# Redesigning a nanobody against Ripening-related protein 1

The target was Ripening-related protein 1 from Petrosaviidae, possibly a single domain of it: MTLNSFAKGGDGGGPSECDNKYHPDDEMVVALSTGWFDGMSRCLKNIMINANGNSVLAKVVDECNSVNGCDKDHDFQTPCANNIVDASPAVWKVLGIPKEVREHSIIWSDA

The starting nanobody, numbered sequentially along its chain, was: EVQLVESGGGVVQPGGSLRLSCVASRITISTDVMAWYRQTPGNQRDWLATINTGGRTGYADSVKGRFTVSRDNAKNTVYLQMNSLRPEDTALYYCRDNTDDYWGQGTLVTVSS

Folding the sequences together gives this model.
């Protein structure tokens, strides 16, 4: 799990792929890496995230693109790694994981 | 009451085509993420296709190149064009509004010679 802001002016860039909207940092939302995004099969569906002895629901709103990146259209960002859940600050807070670590192991399932 | 009503199902021969419609009432779906699913007896509903608010589409591998999802926001309707139908496409087909979490009642498609 990595940290991302889905809010306007956040580090995630443009609006979310599923609904073309920004999502505030207190909303329980995630982006999934390209393979798990699965051609929008999970758009606006919940997943269950298990980490740090906690379980939380989060809504899939975006793709963390493992294919595109490092170009002008992606603000020269590196591609998303395979098998990533890119989670809002609210998800990190509810799991009780310090955001300063920027990356934490999780298990997730379809909800 | 909000309703999603699927129509256009029926009996068709292998290799045939059908166009399913999903008409929404008492809700505007033009700003919603819409999807199609199907279900065979004793199985979970299988995702087939999604269309987002901007018109981008995604498909399950089993239907890519044969099925096309589209929307007509002026008619508050989503379509599923099904081509090159196979007996394994026989199922109850559902429309879903993923944004507001509504399901239709389903329309039956039977592919049989």
């Amino acid at each position: 799990m990595t940290l991302n802001s889905f809010a306007k002016g956040g580090d995630g860039g443009g609006p979310s792929e599923c609904d073309n909207k920004y999502h505030p940092d207190d909303e329980m939302v995630v982006a999934l890496s390209t393979g798990w995004f699965d051609g929008m099969s999970r758009c606006l569906k919940n997943i269950m995230i298990n980490a740090n002895g906690n379980s939380v629901l989060a809504k899939v709103v975006d793709e963390c693109n493992s294919v595109n990146g490092c170009d002008k259209d992606h603000d020269f960002q590196t591609p998303c790694a395979n098998n990533i859940v890119d989670a809002s600050p609210a998800v990190w807070k509810v799991l009780g994981i310090p955001k300063e670590v920027r990356e934490h192991s999780i298990i997730w399932s379809d909800a | 009451e909000v309703q999603l009503v699927e129509s256009g199902g029926g009996v068709v021969q292998p290799g045939g085509s059908l166009r399913l419609s999903c008409v929404a009432s008492r809700i505007t779906i033009s700003t919603d993420v819409m999807a199609w699913y199907r279900q065979t007896p004793g199985n979970q509903r299988d995702w087939l296709a999604t269309i987002n608010t901007g018109g981008r589409t995604g498909y399950a591998d089993s239907v890519k190149g044969r099925f096309t999802v589209s929307r007509d926001n002026a008619k508050n309707t989503v379509y599923l064009q099904m081509n090159s139908l196979r007996p394994e496409d026989t199922a109850l087909y559902y429309c879903r509004d993923n944004t507001d979490d509504y399901w239709g009642q389903g329309t039956l498609v039977t592919v049989s010679s």

Every structure and effect described here is an unverified prediction, computed rather than measured.

1. Variant N98F behaved as a poorer binder than the starting design in the model. N98, in the nanobody's CDR3, had formed a hydrogen bond to the backbone of target C43. Phenylalanine cannot make that bond and needs more room, which may be why the mutant could not be placed reliably on the target.

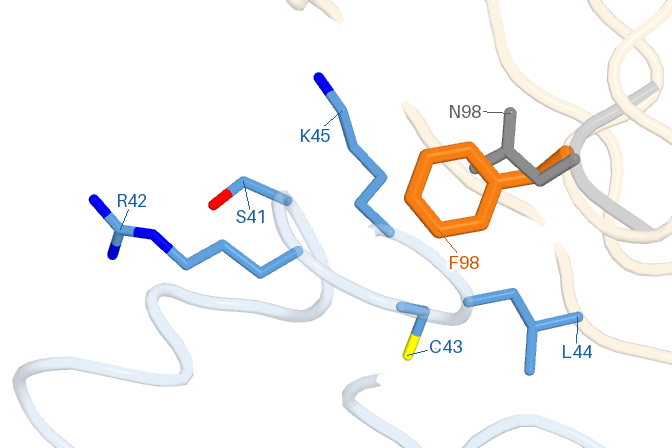
N98F laid onto the earlier design's pose near target S41 through K45, with the old side chain in gray, the new one in orange and target residues in blue. Throughout, dashed lines are the polar contacts of just the one model drawn; some don't hold up in repeat predictions, and the text doesn't count them.

2. Carrying T50W, the nanobody was predicted to attach less firmly. T50 in CDR2 had rested against target M40 and hydrogen bonded to its backbone. With tryptophan there, the binding mode became uncertain. A small residue lying this close to the target's main chain probably left little space for a double ring.

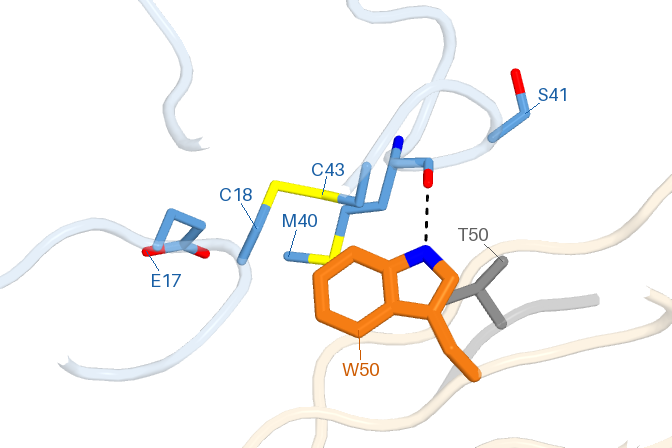
T50W beside target E17, C18, M40, S41 and C43.

3. The binding outlook for T50F with R96D was likely negative. Phenylalanine put another ring where T50 had met target M40, while aspartate reversed the charge of CDR3's R96, which had sat near the similarly positive target K45. No dependable complex emerged. Crowding at position 50 would fit the previous mutant, but the effects of the two substitutions could not be separated.

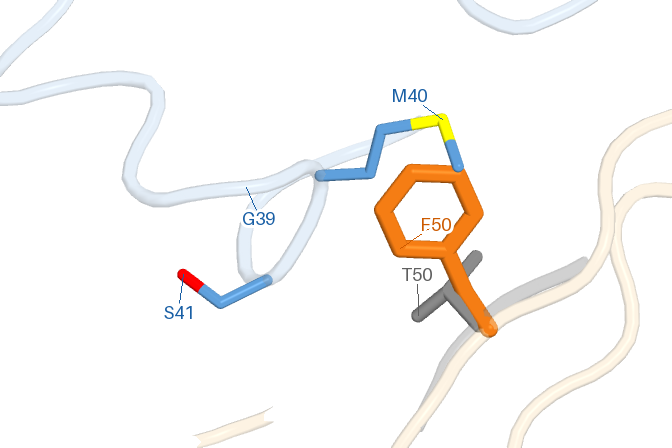
T50F laid onto the earlier design's pose beside target G39, M40 and S41.

4. For the R96W variant, the predicted strength of binding shrank. Tryptophan removed the positive charge next to target K45, yet the model no longer settled on a clear arrangement of the two proteins. Removing the repulsion was evidently not enough, perhaps because a broad, rigid ring fitted poorly beside the lysine.

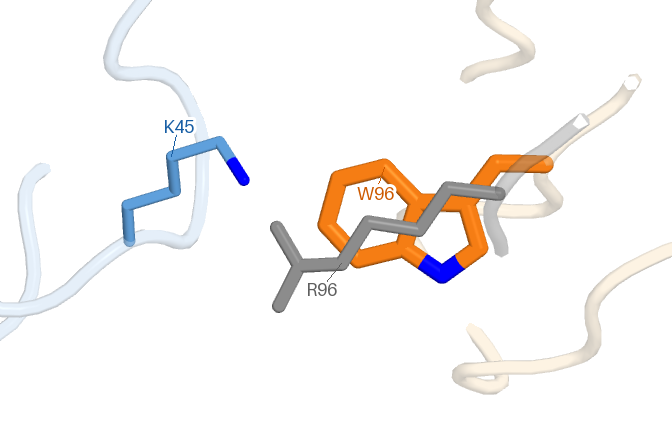
R96W and target K45.

5. Variant N52Y came out as a weaker binder in the prediction. N52 in CDR2 had done two jobs, hydrogen bonding to the backbone of target E17 and leaning on target M40. The mutant's position on the target was poorly defined. Tyrosine holds its polar group much farther out than asparagine does, so it probably could not serve the same backbone site.

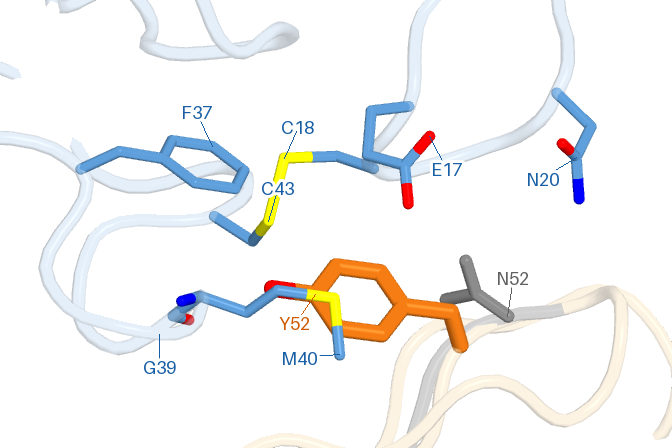
N52Y laid onto the earlier design's pose among target residues including E17, C18, N20 and M40.

6. With V33L, the nanobody was expected to hold the target less tightly. V33 in CDR1 had nestled against target D19 and L44. Leucine is also hydrophobic, but it is longer and branches farther from the backbone, and it yielded no trustworthy docking. The likely lesson was that shape mattered here as well as greasiness.

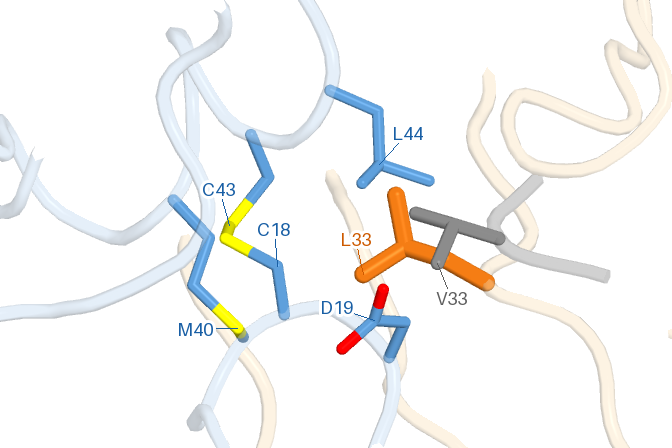
V33L near target C18, D19, M40, C43 and L44.

7. For G58Y with Y59F, the binding outlook was likely neutral. In CDR2, G58 had only grazed target G39 and M40, and Y59 had brushed G39. The new Y58 hydrogen bonded to target E17 and lay against M40, while F59 made no lasting contact. The whole nanobody shifted: the backbone of its T31 bonded to target N20, and its V33 gained target C18 and N20 but let go of L44. The hydrogen bonds from binder Y37 to target K45 and from binder N52 to the E17 backbone also disappeared. Gains and losses seemed to cancel, and the starting design remained the current lead.

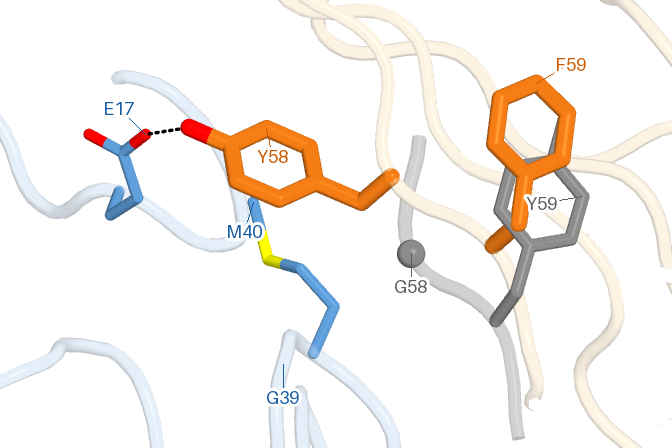
G58Y and Y59F with target E17, G39 and M40.

8. For the T53N variant, the computed strength of binding grew. T53 in CDR2 had hydrogen bonded to target N20 and to the backbone of target D19. Asparagine preserved both bonds and also settled against D19. Its slightly longer polar side chain apparently made a closer fit to this loop without giving anything up. The mutant became the current lead.

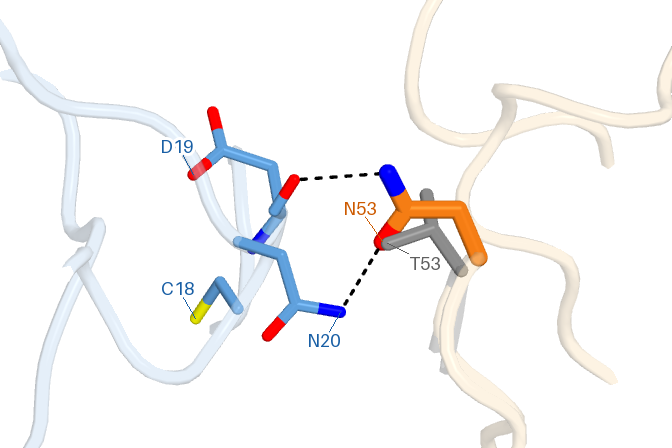
T53N beside target C18, D19 and N20.

9. Variant G58L was modelled as a far weaker binder than the current lead. Glycine had made only glancing contact with target G39 and M40, and with leucine the complex could not be predicted with any assurance. Tyrosine had been tolerated here alongside Y59F, but with a shifted nanobody and a new hydrogen bond. One reading was that the original arrangement had no room for a large side chain, and leucine offered no such bond to support another.

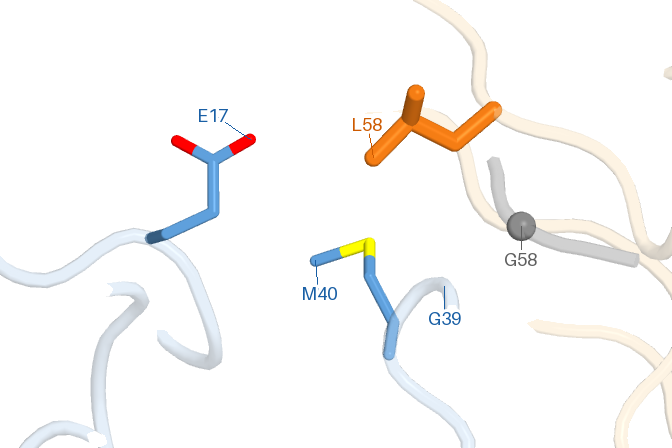
G58L near target E17, G39 and M40.

10. Carrying T31D, the nanobody was predicted to attach more firmly. T31 in CDR1 had made no consistent contact with the target in the current lead, whereas aspartate formed a salt bridge with target K21. An idle position had gained a charge complementary to its neighbor, which plausibly explained the improvement. D31 joined N53 in the current lead.

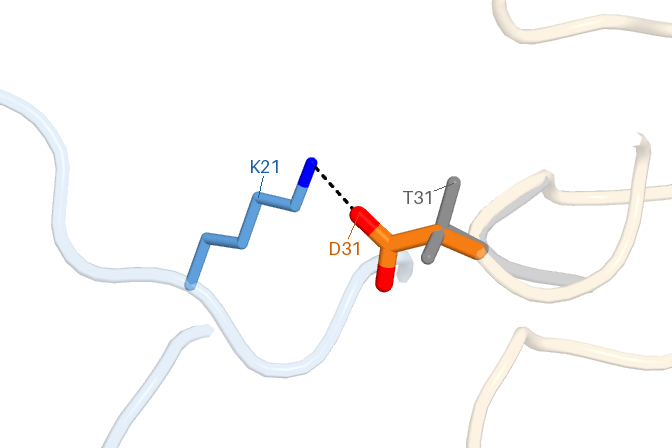
T31D and target K21.

11. The predicted binding outlook for G58K was strongly negative. Lysine replaced the glycine skimming target G39 and M40, and the model found no convincing way to seat the mutant. A positive charge might have suited the nearby target E17, but no dependable pairing appeared. As with leucine, the added bulk may have disturbed the fit without securing an alternative.

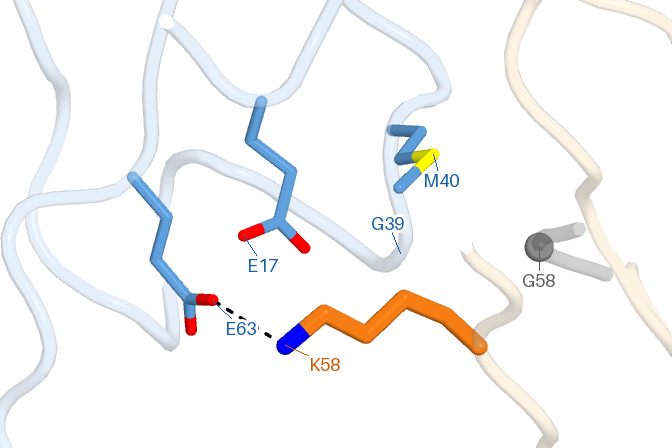
G58K with target E17, G39, M40 and E63.

12. For the T99N variant, the modelled strength of binding rose. T99 in CDR3 had scarcely reached target L44, and asparagine now lay against it. Although an amide is polar, its flat face can rest on a hydrophobic side chain, so the gain probably came from a snugger fit. N99 was added to the current lead.

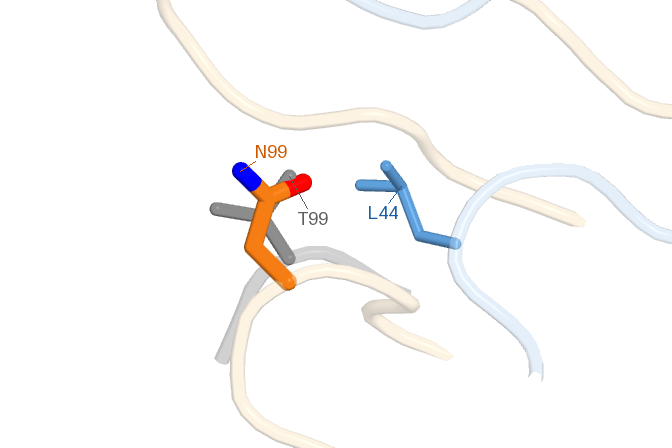
T99N and target L44.

13. Variant G54P behaved as a severely compromised binder in the model. G54 in CDR2 had been at the very edge of target N20, and proline made fuller contact with it. However, binder N53 lost both its close fit against target D19 and its bond to that residue's backbone, and binder D31 lost its salt bridge to target K21. Proline restricts the backbone, and it may have bent CDR2 enough to undo those earlier gains.

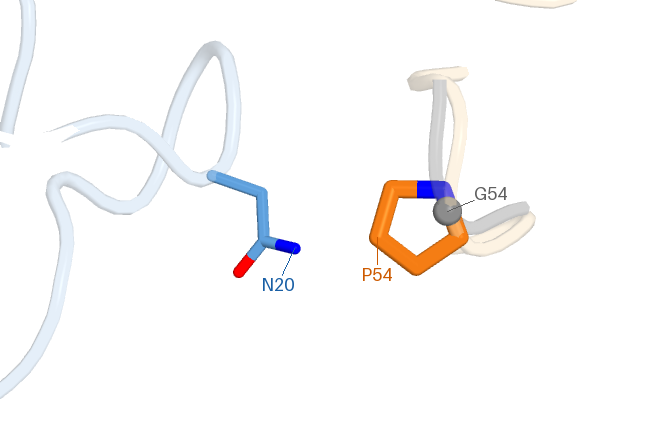
G54P and target N20.

14. With D31E and N99W together, the nanobody was expected to attach much less firmly. Glutamate lengthened the side chain that had paired with target K21, and tryptophan greatly enlarged the one touching target L44. The mutant's placement became unreliable. Either a mismatched reach or crowding could have been responsible, and neither substitution was tested alone.

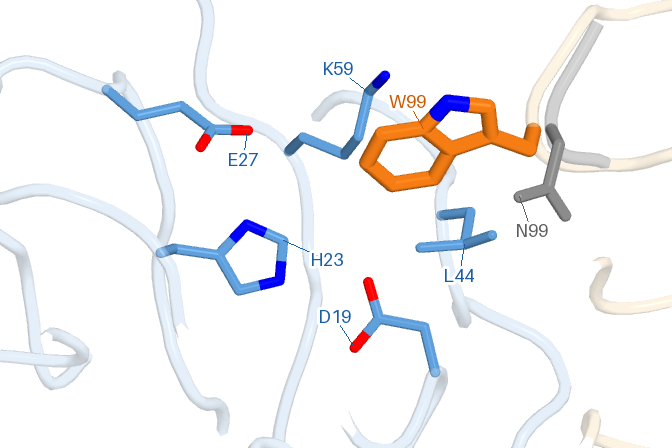
N99W near target D19, H23, E27, L44 and K59.

15. For G54I with R96E, the binding outlook was likely positive. Isoleucine turned the faint touch on target N20 into real contact, without proline's ring constraining the backbone. Glutamate replaced the repulsion between binder R96 and target K45 with a salt bridge. Some hydrogen bonds were lost: binder Y37 to target K45, T50 to the M40 backbone, and N53 to N20. The new contacts apparently outweighed them, though the credit could not be divided. The earlier charge reversal, R96D, had been shorter and coupled to T50F, so it was no clean comparison. Both substitutions entered the current lead.

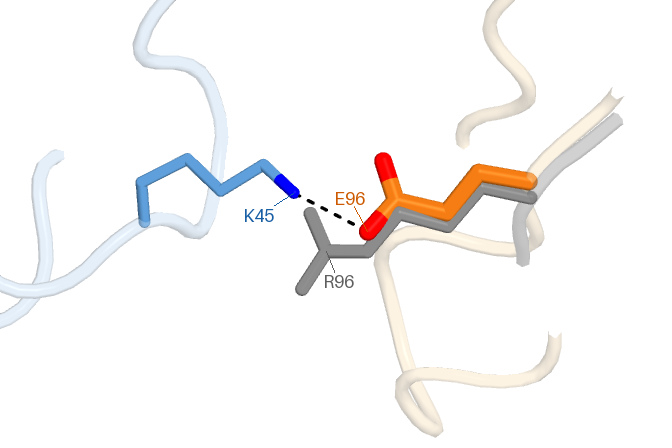
R96E and target K45.

16. For the T50I variant, the predicted strength of binding fell sharply. Isoleucine still touched target M40, as threonine had, but the nanobody's framework residue W47 lost contact with target G39. T50's hydrogen bond was already absent from the current lead, so its loss could not be the cause. The contacts did not fully explain so large a drop, though every replacement tried here had been bigger and less polar than threonine.

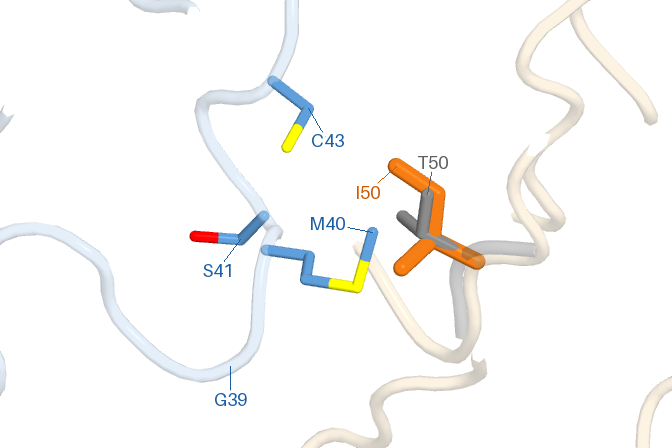
T50I beside target G39, M40, S41 and C43.

The best design overall carried T31D, T53N, G54I, R96E and T99N. It had a confidently modelled interface and was predicted to bind far better than the starting nanobody.

Its sequence was: EVQLVESGGGVVQPGGSLRLSCVASRITISDDVMAWYRQTPGNQRDWLATINNIGRTGYADSVKGRFTVSRDNAKNTVYLQMNSLRPEDTALYYCEDNNDDYWGQGTLVTVSS

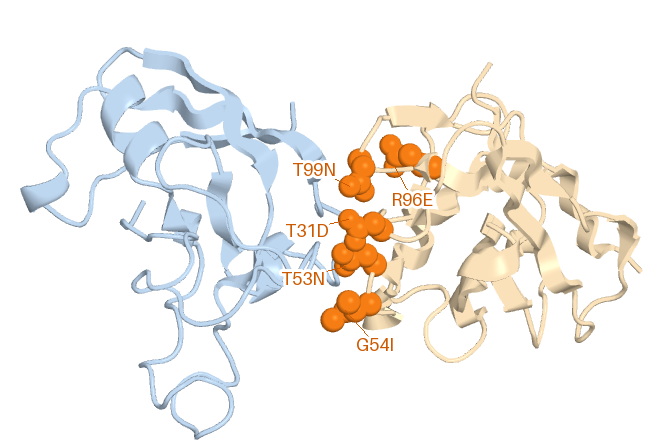
The whole final complex, with the target in pale blue, the nanobody in pale orange and the side chains that differ from the start as orange spheres.

The predictions favored a binder that answered the target's charges and fitted closely against its loops. Target K21 and K45 suited acidic partners, supplied by binder D31 and E96, while target E17 paired with binder R56. The target backbone at E17, D19 and C43 suited compact hydrogen bonding side chains, here the binder's N52, N53 and N98. Nonpolar contact came from binder V33 against target D19 and L44, W47 against G39 and S41, and I54 against N20. Small polar residues covered the rest, with binder T50 and N52 on target M40, and N98 and N99 on L44.

The predictions disfavored extra bulk at binder positions 33, 50, 52 and 98, tryptophan at 96, proline at 54, and leucine or lysine in place of G58. They favored keeping the established contacts at their original size and adding fit or complementary charge where a residue was idle, loosely engaged or facing a like charge.